User: The target is a bacterial DUF1858 domain-containing protein: MKLPITGDTLIEDVVRAYPKSVSVFLEFGIRAIVCGDVIWGTIKDEAERVGADLEKLLEALNKLTEERQIPTI
The starting antibody Fv, numbered sequentially along each chain, is: VH: EVKLVESGEGLVKPGGSLKLSCAASGFTFSKSWMSWVRQTPEKRLDWVAYILLNDNIKYYADTVKGRFTISRDNARNTLYLQMSSLKSEDTAMYYCTRMDVSSSEWALDVWGTGTTVTVSS VL: DIVMTQSQKFMSTSVGDRVSVTCKASQNIRSYLAWYQQKSGQSPKVVIYSASNRFSGVPDRFTGSGSGTDFTLTISNVQSEDLAEYFCHQDYGPSWTFGGGTKLEIK

The predicted pose of the binder on its target:
């Protein structure tokens, strides 16, 4: 997945690379997982659909890429 | 036991104000989106507003925009609806509702018993 | 706003029958659709979420189907306790809207 995360980045790719992104999406009104499946689409398109602030969402998501990711089991 | 209890019923004149409260218990309030839904005398359900996990992101039906404010206090497990410039069309039973976004089963799965707002000359 | 239309306001049926309640969205809402049951004097209760999934505790005679714009709630083997009004609701967003309701009467 290319960095930085932009409006053209797929939600599936962000969720797969950064599982904590699901909580960030929820804070902005995006339900990234529906019935156990990650939704299709770009961050820009889903932010527009729900009326979310794209720039603030991208800022929050890119903070996840700056945190140290500790492997879990 | 998951529970929502509304309060603040009232009879007000057109142009008046009223504040509704909803006390939540039995779940993690801060992990739920919350909503107000009203039922008119004709039994139609009208969504009024919803608020995401904190007090920052809120959405309103066009018919109440600029007149109603939804808010939440996560420390007190309480949802609010401040209503101003009330009209006769706002007469309804007001329900507090929850969407538990900590699971993938997203619906308005808990409803309160409702509180009545009557706007009458 | 997304308009949700339930074209049948009233439906009459008998115990043991099969009945279908329809709901049409004015645009594609994927599967962002839930069905609610409201019995007289009670708050609404969710029956179906995400168009086709039964909510916990709902009898298996209730079935949701459809996606996009056309949705159906089917009740097979109707029971007397199914006397209620049924509403569809879209949460595709950003605004949410309910259908006008369909009242099921049981002979």
């Amino acid at each position: 997945m290319k960095l930085p995360i932009t409006g053209d980045t797929l939600i599936e790719d962000v969720v797969r690379a950064y599982p904590k992104s699901v909580s960030v999406f929820l804070e902005f009104g995006i339900r990234a997982i529906v019935c156990g499946d990650v939704i299709w689409g770009t961050i820009k398109d889903e932010a527009e659909r729900v009326g979310a602030d794209l720039e603030k969402l991208l800022e929050a998501l890119n903070k996840l890429t700056e945190e140290r990711q500790i492997p879990t089991i | 036991e998951v529970k929502l209890v509304e309060s603040g019923e009232g009879l007000v004149k057109p142009g008046g104000s009223l504040k509704l409260s909803c006390a939540a218990s039995g779940f993690t309030f801060s992990k739920s989106w919350m909503s107000w839904v009203r039922q008119t005398p004709e039994k139609r359900l009208d969504w009024v507003a919803y608020i995401l996990l904190n007090d920052n992101i809120k959405y309103y039906a066009d018919t109440v925009k600029g007149r109603f404010t939804i808010s939440r206090d996560n420390a007190r497990n309480t949802l609010y609806l401040q209503m101003s410039s009330l009209k006769s069309e706002d007469t309804a039973m007001y329900y507090c509702t929850r969407m538990d976004v900590s699971s993938s089963e997203w619906a308005l799965d808990v409803w309160g018993t409702g509180t009545t707002v009557t706007v009458s000359s | 706003d997304i308009v949700m239309t339930q074209s049948q306001k009233f439906m009459s049926t008998s115990v043991g029958d099969r009945v279908s309640v329809t709901c049409k969205a004015s645009q594609n809402i994927r599967s962002y659709l839930a069905w609610y049951q409201q019995k007289s004097g009670q708050s609404p209760k969710v029956v179906i979420y995400s168009a086709s999934n039964r909510f916990s505790g709902v009898p298996d005679r209730f079935t949701g189907s459809g996606s996009g714009t056309d949705f159906t709630l089917t009740i097979s083997n109707v029971q007397s306790e199914d006397l209620a009004e049924y509403f569809c609701h879209q949460d595709y967003g950003p605004s949410w809207t309910f259908g006008g309701g369909t009242k099921l009467e049981i002979k």

Model: Every structure and binding outcome here comes from computation, not experiment.

User: In the first round, does light-chain p.Tyr92Ile with p.Pro94Ile enhance binding?

Model: No, predicted binding drops sharply, so the starting design remains the reference. In CDR-L3, Tyr92 rests against target Arg49 and hydrogen-bonds to it through its backbone, while Pro94 meets target Val50. The variant has no reliable pose, and neither mutation can be singled out.

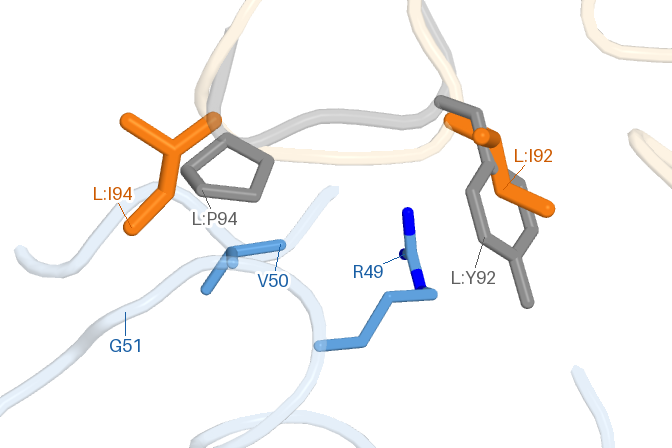
Light-chain p.Tyr92Ile and p.Pro94Ile overlaid on the reference pose near target Arg49 and Val50, with old side chains gray, new ones orange and target residues blue. The close-ups each come from a single predicted structure, whose polar contacts are dashed; a bond that most other predictions lack is treated as absent in the text.

User: Would heavy-chain p.Leu53Met and p.Tyr59Asn with light-chain p.Arg30Met bind weaker than the reference, or stronger?

Model: Weaker, the model predicts. In CDR-H2, Met53 only grazes target Leu26, where leucine fits snugly, and Asn59 loses tyrosine's hydrogen bond to the target Val50 backbone. In CDR-L1, uncharged Met30 gives up the salt bridge to target Glu46.

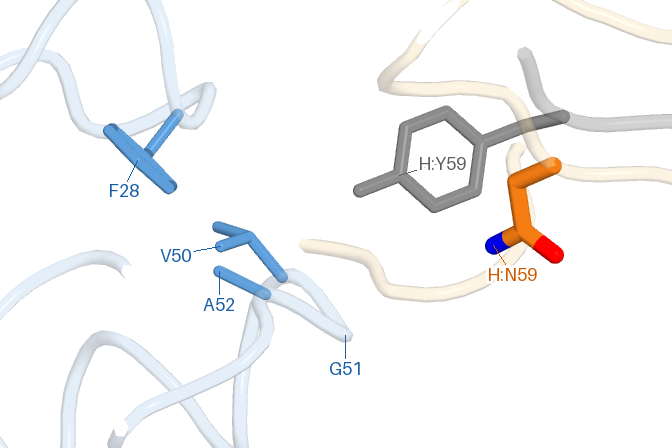
Heavy-chain p.Tyr59Asn near target Val50 and Gly51.

User: After heavy-chain p.Trp106Pro, does the binder attach better?

Model: Yes, it is predicted to attach far better, and becomes the reference. This CDR-H3 position keeps target Arg31 and trades Leu26 for Val34, while heavy-chain Trp33 gains a hydrogen bond to the target Leu26 backbone. Compact, rigid proline may let the surrounding loops settle closer.

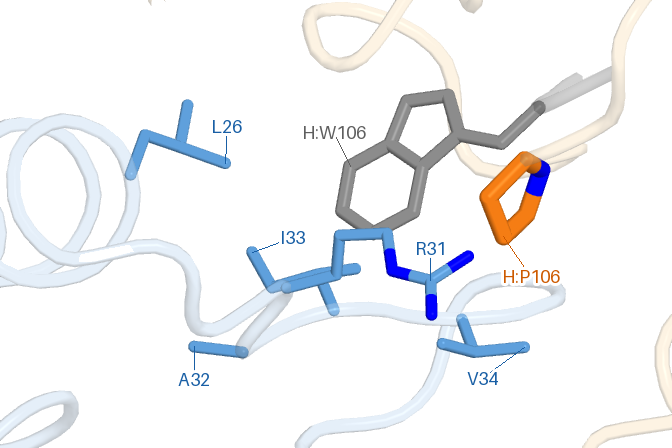
Heavy-chain p.Trp106Pro near target Leu26, Arg31 and Val34.

User: Does heavy-chain p.Leu53Tyr disrupt association?

Model: Yes, modelled association weakens. Tyrosine covers target Leu26 and Glu27 just as leucine does, but heavy-chain Trp33 loses its hydrogen bond and Pro106 its packing, suggesting a shifted fit.

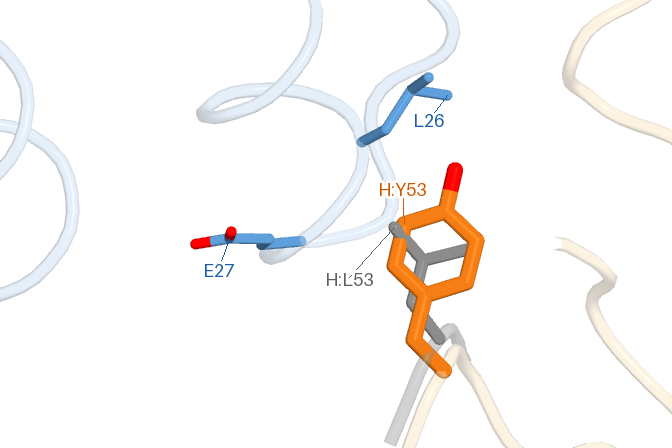
Heavy-chain p.Leu53Tyr beside target Leu26 and Glu27.

User: Would heavy-chain p.Leu53Trp with p.Val101Thr count as affinity-maturing?

Model: Yes, predicted affinity improves, making this the reference. Trp53 spans target Ser23, Leu26 and Glu27, its broad ring plausibly suiting that helix face. Thr101 keeps target Leu26 but leaves Arg31, which exchanges its bonds with light-chain Asp91 for hydrogen bonds to the backbones of heavy-chain Asp100 and Ser103. The two mutations' contributions cannot be separated.

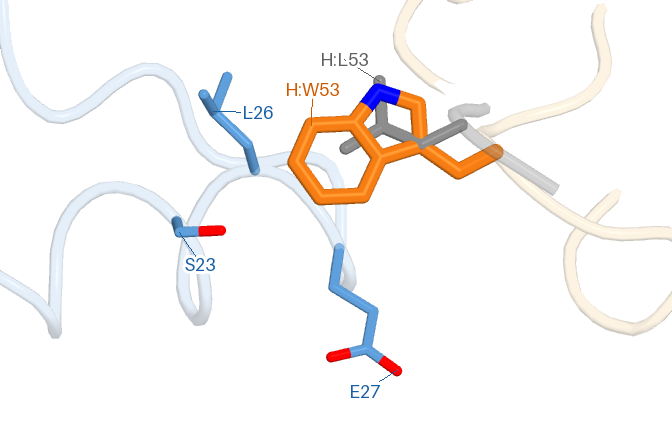
Heavy-chain p.Leu53Trp beside target Ser23, Leu26 and Glu27.

User: Does heavy-chain p.Trp53Leu and p.Tyr59Thr with light-chain p.Arg30Trp retain, exceed or fall short of the reference's binding?

Model: It falls far short in the prediction. Leu53 holds only target Glu27, Thr59 loses tyrosine's hydrogen bonds to the target Val50 and Gly51 backbones, and Trp30 forfeits the salt bridge with target Glu46.

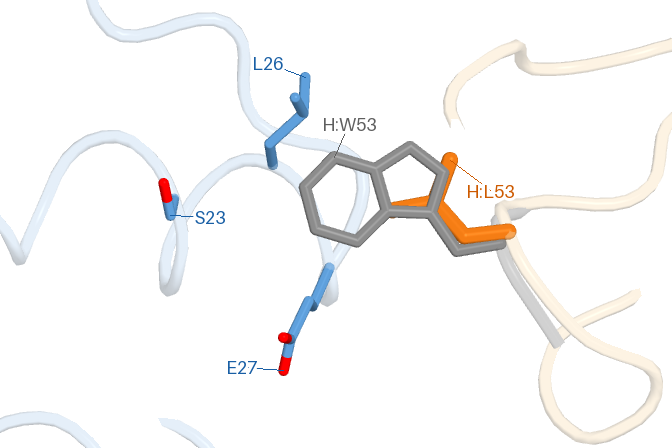
Heavy-chain p.Trp53Leu beside target Ser23, Leu26 and Glu27.

User: Does light-chain p.Tyr92Arg enhance binding?

Model: No, it greatly reduces predicted binding, leaving no trustworthy pose. Arginine would put positive charge beside target Arg49, but the backbone hydrogen bond needs no particular side chain, so the likelier losses are the ring's packing and the loop shape it supports, with repulsion adding to them.

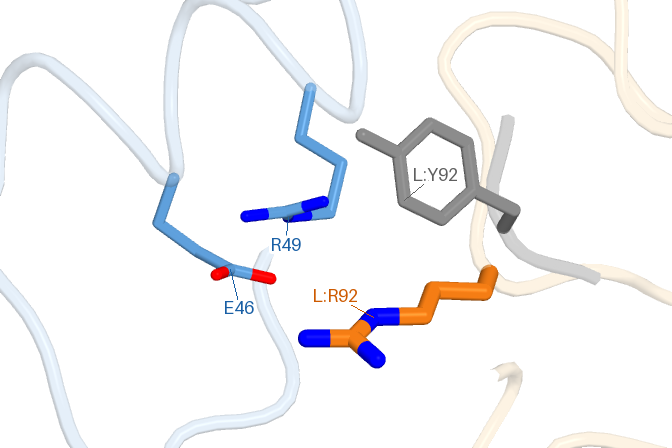
Light-chain p.Tyr92Arg near target Glu46 and Arg49.

User: Would heavy-chain p.Ser104Asp bind weaker or stronger?

Model: Probably neither; predicted binding is roughly equal, and the reference stays. Both CDR-H3 residues lie along target Ile33, Val34 and Cys35, pair backbone to backbone with Cys35 and hydrogen-bond to Gly36. Aspartate drops serine's additional bond to Cys35, apparently at little cost.

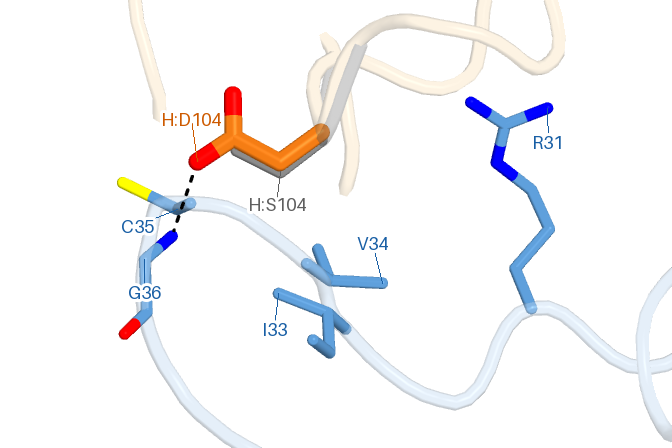
Heavy-chain p.Ser104Asp along target Ile33 to Gly36.

User: After heavy-chain p.Trp53Ser, does the binder attach better?

Model: No, it is expected to attach less well. Serine loses tryptophan's hold on target Ser23, Leu26 and Glu27, presumably being too small to reach. Heavy-chain Trp33 and Tyr59 also lose hydrogen bonds, so the large ring may steady its neighbors.

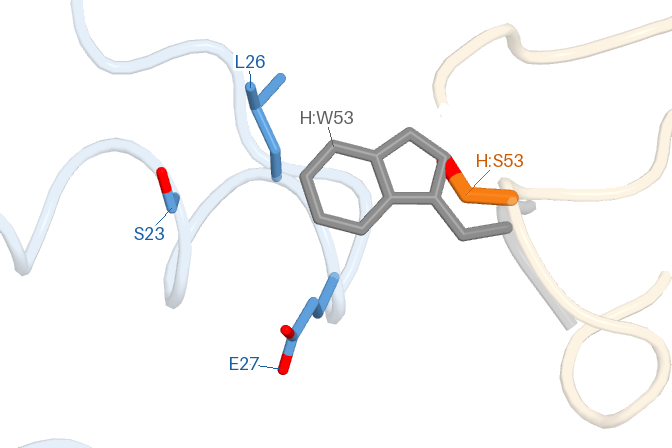
Heavy-chain p.Trp53Ser near target Ser23, Leu26 and Glu27.

User: Does heavy-chain p.Pro106Tyr with light-chain p.Asn53Ile and p.Tyr92Val disrupt association?

Model: Yes, severely, according to the model, which finds no dependable pose. The replaced residues contact target Arg31 and Val34 (Pro106), Cys35 (Asn53, in CDR-L2) and Arg49 (Tyr92). Restoring bulk at 106 and removing the ring at 92 are both plausible causes.

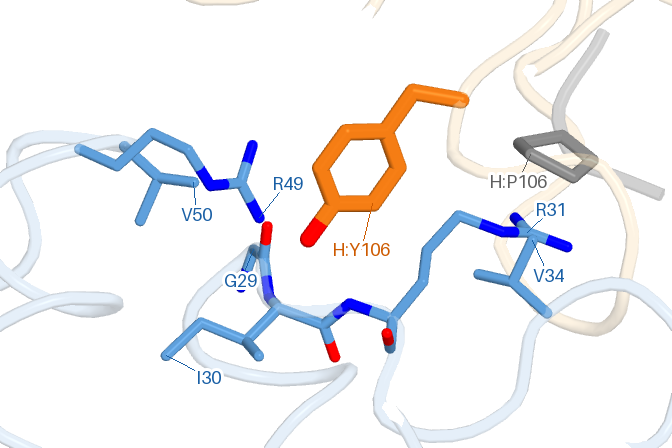
Heavy-chain p.Pro106Tyr overlaid on the reference pose near target Arg31 and Val34.

User: Would heavy-chain p.Glu105Leu be affinity-maturing?

Model: No, it erodes predicted affinity. Either residue merely brushes target Arg31, so direct contacts explain little. The effect may be indirect: heavy-chain Ser104 and light-chain Asn53 stop packing against target Cys35, and light-chain Tyr32 loses a hydrogen bond to target Glu46.

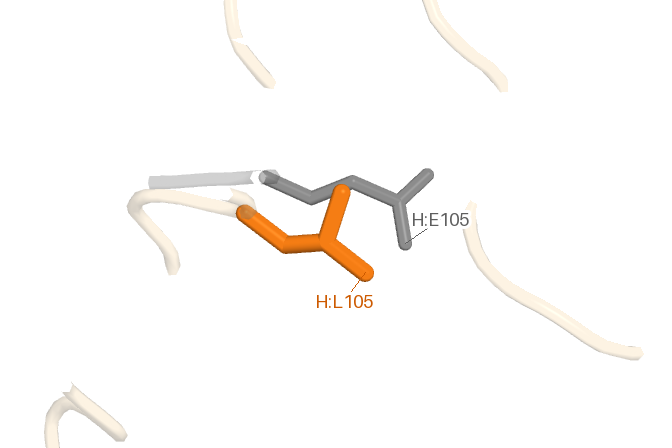
Heavy-chain p.Glu105Leu, with no target residue close enough to draw.

User: Does heavy-chain p.Tyr59Leu with light-chain p.Tyr92Ile and p.Gly93Leu retain, exceed or fall short of the reference?

Model: Its predicted binding falls far short, with no credible pose. Leu59 lacks a hydroxyl for the target Val50 and Gly51 backbones, Ile92 lacks the ring that lies on target Arg49, and Leu93 adds bulk where glycine skims that same arginine. Any of these could contribute.

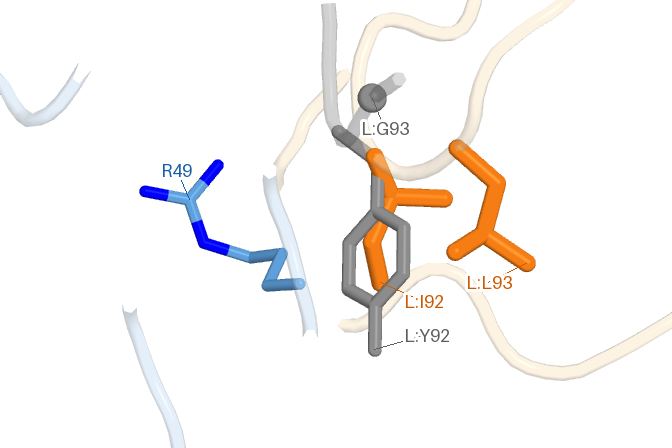
Light-chain p.Tyr92Ile and p.Gly93Leu overlaid on the reference pose near target Arg49.

User: Does heavy-chain p.Met99Glu and p.Ser104Asp with light-chain p.Gly93Thr enhance binding?

Model: Yes, predicted binding improves, and this becomes the reference. In CDR-H3, Glu99 forms a salt bridge with target Arg31, which methionine hardly reaches. Thr93 adds a hydrogen bond to the target Arg49 backbone, although light-chain Tyr32 and heavy-chain Tyr59 lose some of theirs. Asp104 alone makes little difference, so the gain probably involves one or both of the other mutations.

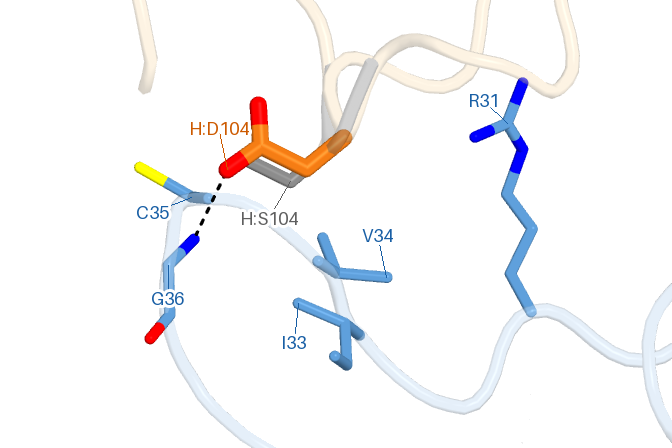
Heavy-chain p.Ser104Asp along target Ile33 to Gly36, with Arg31 nearby.

User: Would heavy-chain p.Tyr59Gly, p.Thr101Met and p.Glu105Asp together bind weaker or stronger?

Model: Much weaker, the prediction says, and the pose is uncertain. Gly59 removes the side chain that bonds to target Val50, Met101 puts a longer one against target Leu26, and Asp105 shortens one at the edge of target Arg31. Their separate effects are unknown.

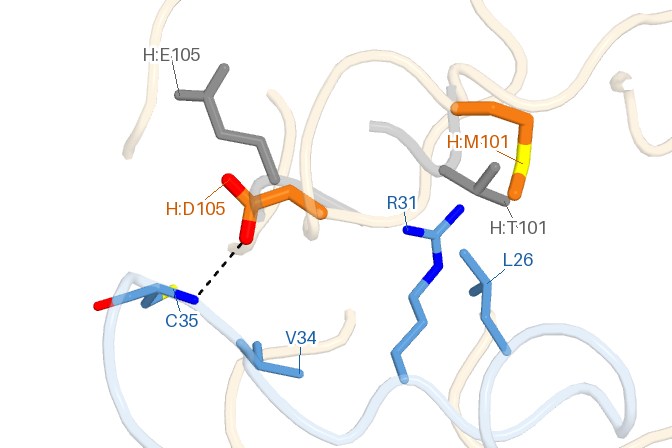
Heavy-chain p.Thr101Met and p.Glu105Asp near target Leu26, Arg31 and Val34.

User: After heavy-chain p.Tyr59Met with light-chain p.Ser50Asp and p.Tyr92Val, does the binder attach better?

Model: No, modelled attachment is far poorer, without a convincing pose. The tyrosines that engage target Val50 and Arg49 are both gone, and Asp50 brings charge to a CDR-L2 position bordering hydrophobic target Val34. Losing the tyrosines is the likelier cause, given earlier rounds.

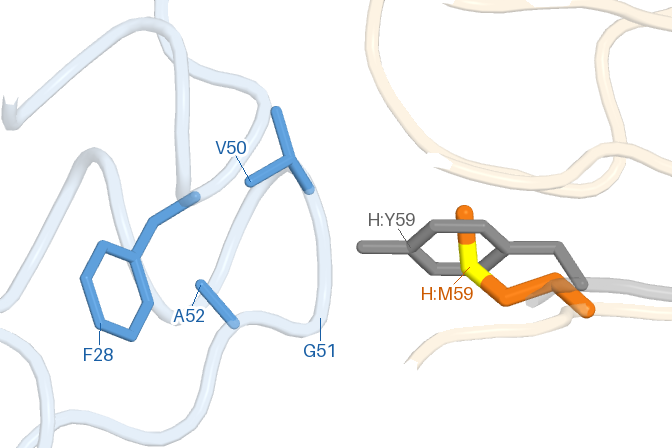
Heavy-chain p.Tyr59Met overlaid on the reference pose near target Val50 and Gly51.

User: Does heavy-chain p.Trp53Leu with p.Glu99Met disrupt association?

Model: Yes, predicted association weakens. Leu53 keeps target Leu26 and Glu27 but misses Ser23, and Met99 cannot form the salt bridge with target Arg31. This supports keeping both Trp53 and Glu99, without showing which matters more.

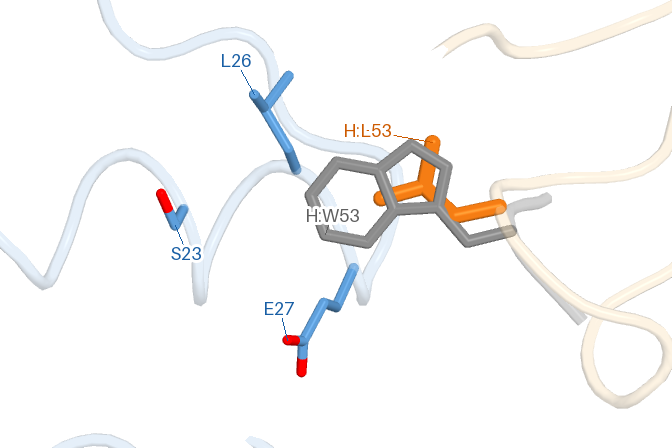
Heavy-chain p.Trp53Leu near target Ser23, Leu26 and Glu27.

User: Which design is best overall, and what does this target want?

Model: The best carries heavy-chain p.Leu53Trp, p.Met99Glu, p.Val101Thr, p.Ser104Asp and p.Trp106Pro with light-chain p.Gly93Thr. It has a confidently modelled interface and is predicted to bind far better than the start: VH: EVKLVESGEGLVKPGGSLKLSCAASGFTFSKSWMSWVRQTPEKRLDWVAYILWNDNIKYYADTVKGRFTISRDNARNTLYLQMSSLKSEDTAMYYCTREDTSSDEPALDVWGTGTTVTVSS VL: DIVMTQSQKFMSTSVGDRVSVTCKASQNIRSYLAWYQQKSGQSPKVVIYSASNRFSGVPDRFTGSGSGTDFTLTISNVQSEDLAEYFCHQDYTPSWTFGGGTKLEIK

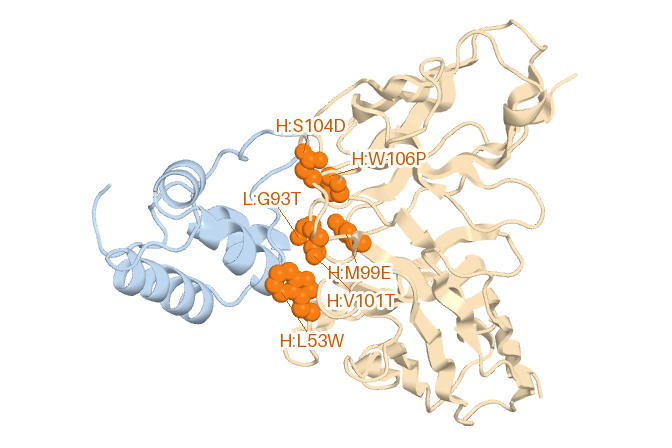
The whole final complex, with target pale blue, binder pale orange and side chains that differ from the start as orange spheres.

On the heavy chain, the predictions favor tryptophan at 53 across target Ser23, Leu26 and Glu27, with Trp33 also on Leu26. They favor compact proline at 106, the clearest single gain, and an acidic residue at 99 facing target Arg31. Small polar serine or aspartate at 104 suits the target's Ile33 to Gly36 loop.

Around target Glu46, Arg49 and Val50, they favor light-chain Arg30 for its salt bridge, Tyr92 for its ring, and hydroxyl-bearing light-chain Thr93 and heavy-chain Tyr59 for bonds to the target backbone. Of these, only Tyr92 is changed on its own.

They argue against replacing either tyrosine, and against heavy-chain serine or tyrosine at 53, bulky aromatics at 106 and leucine at 105.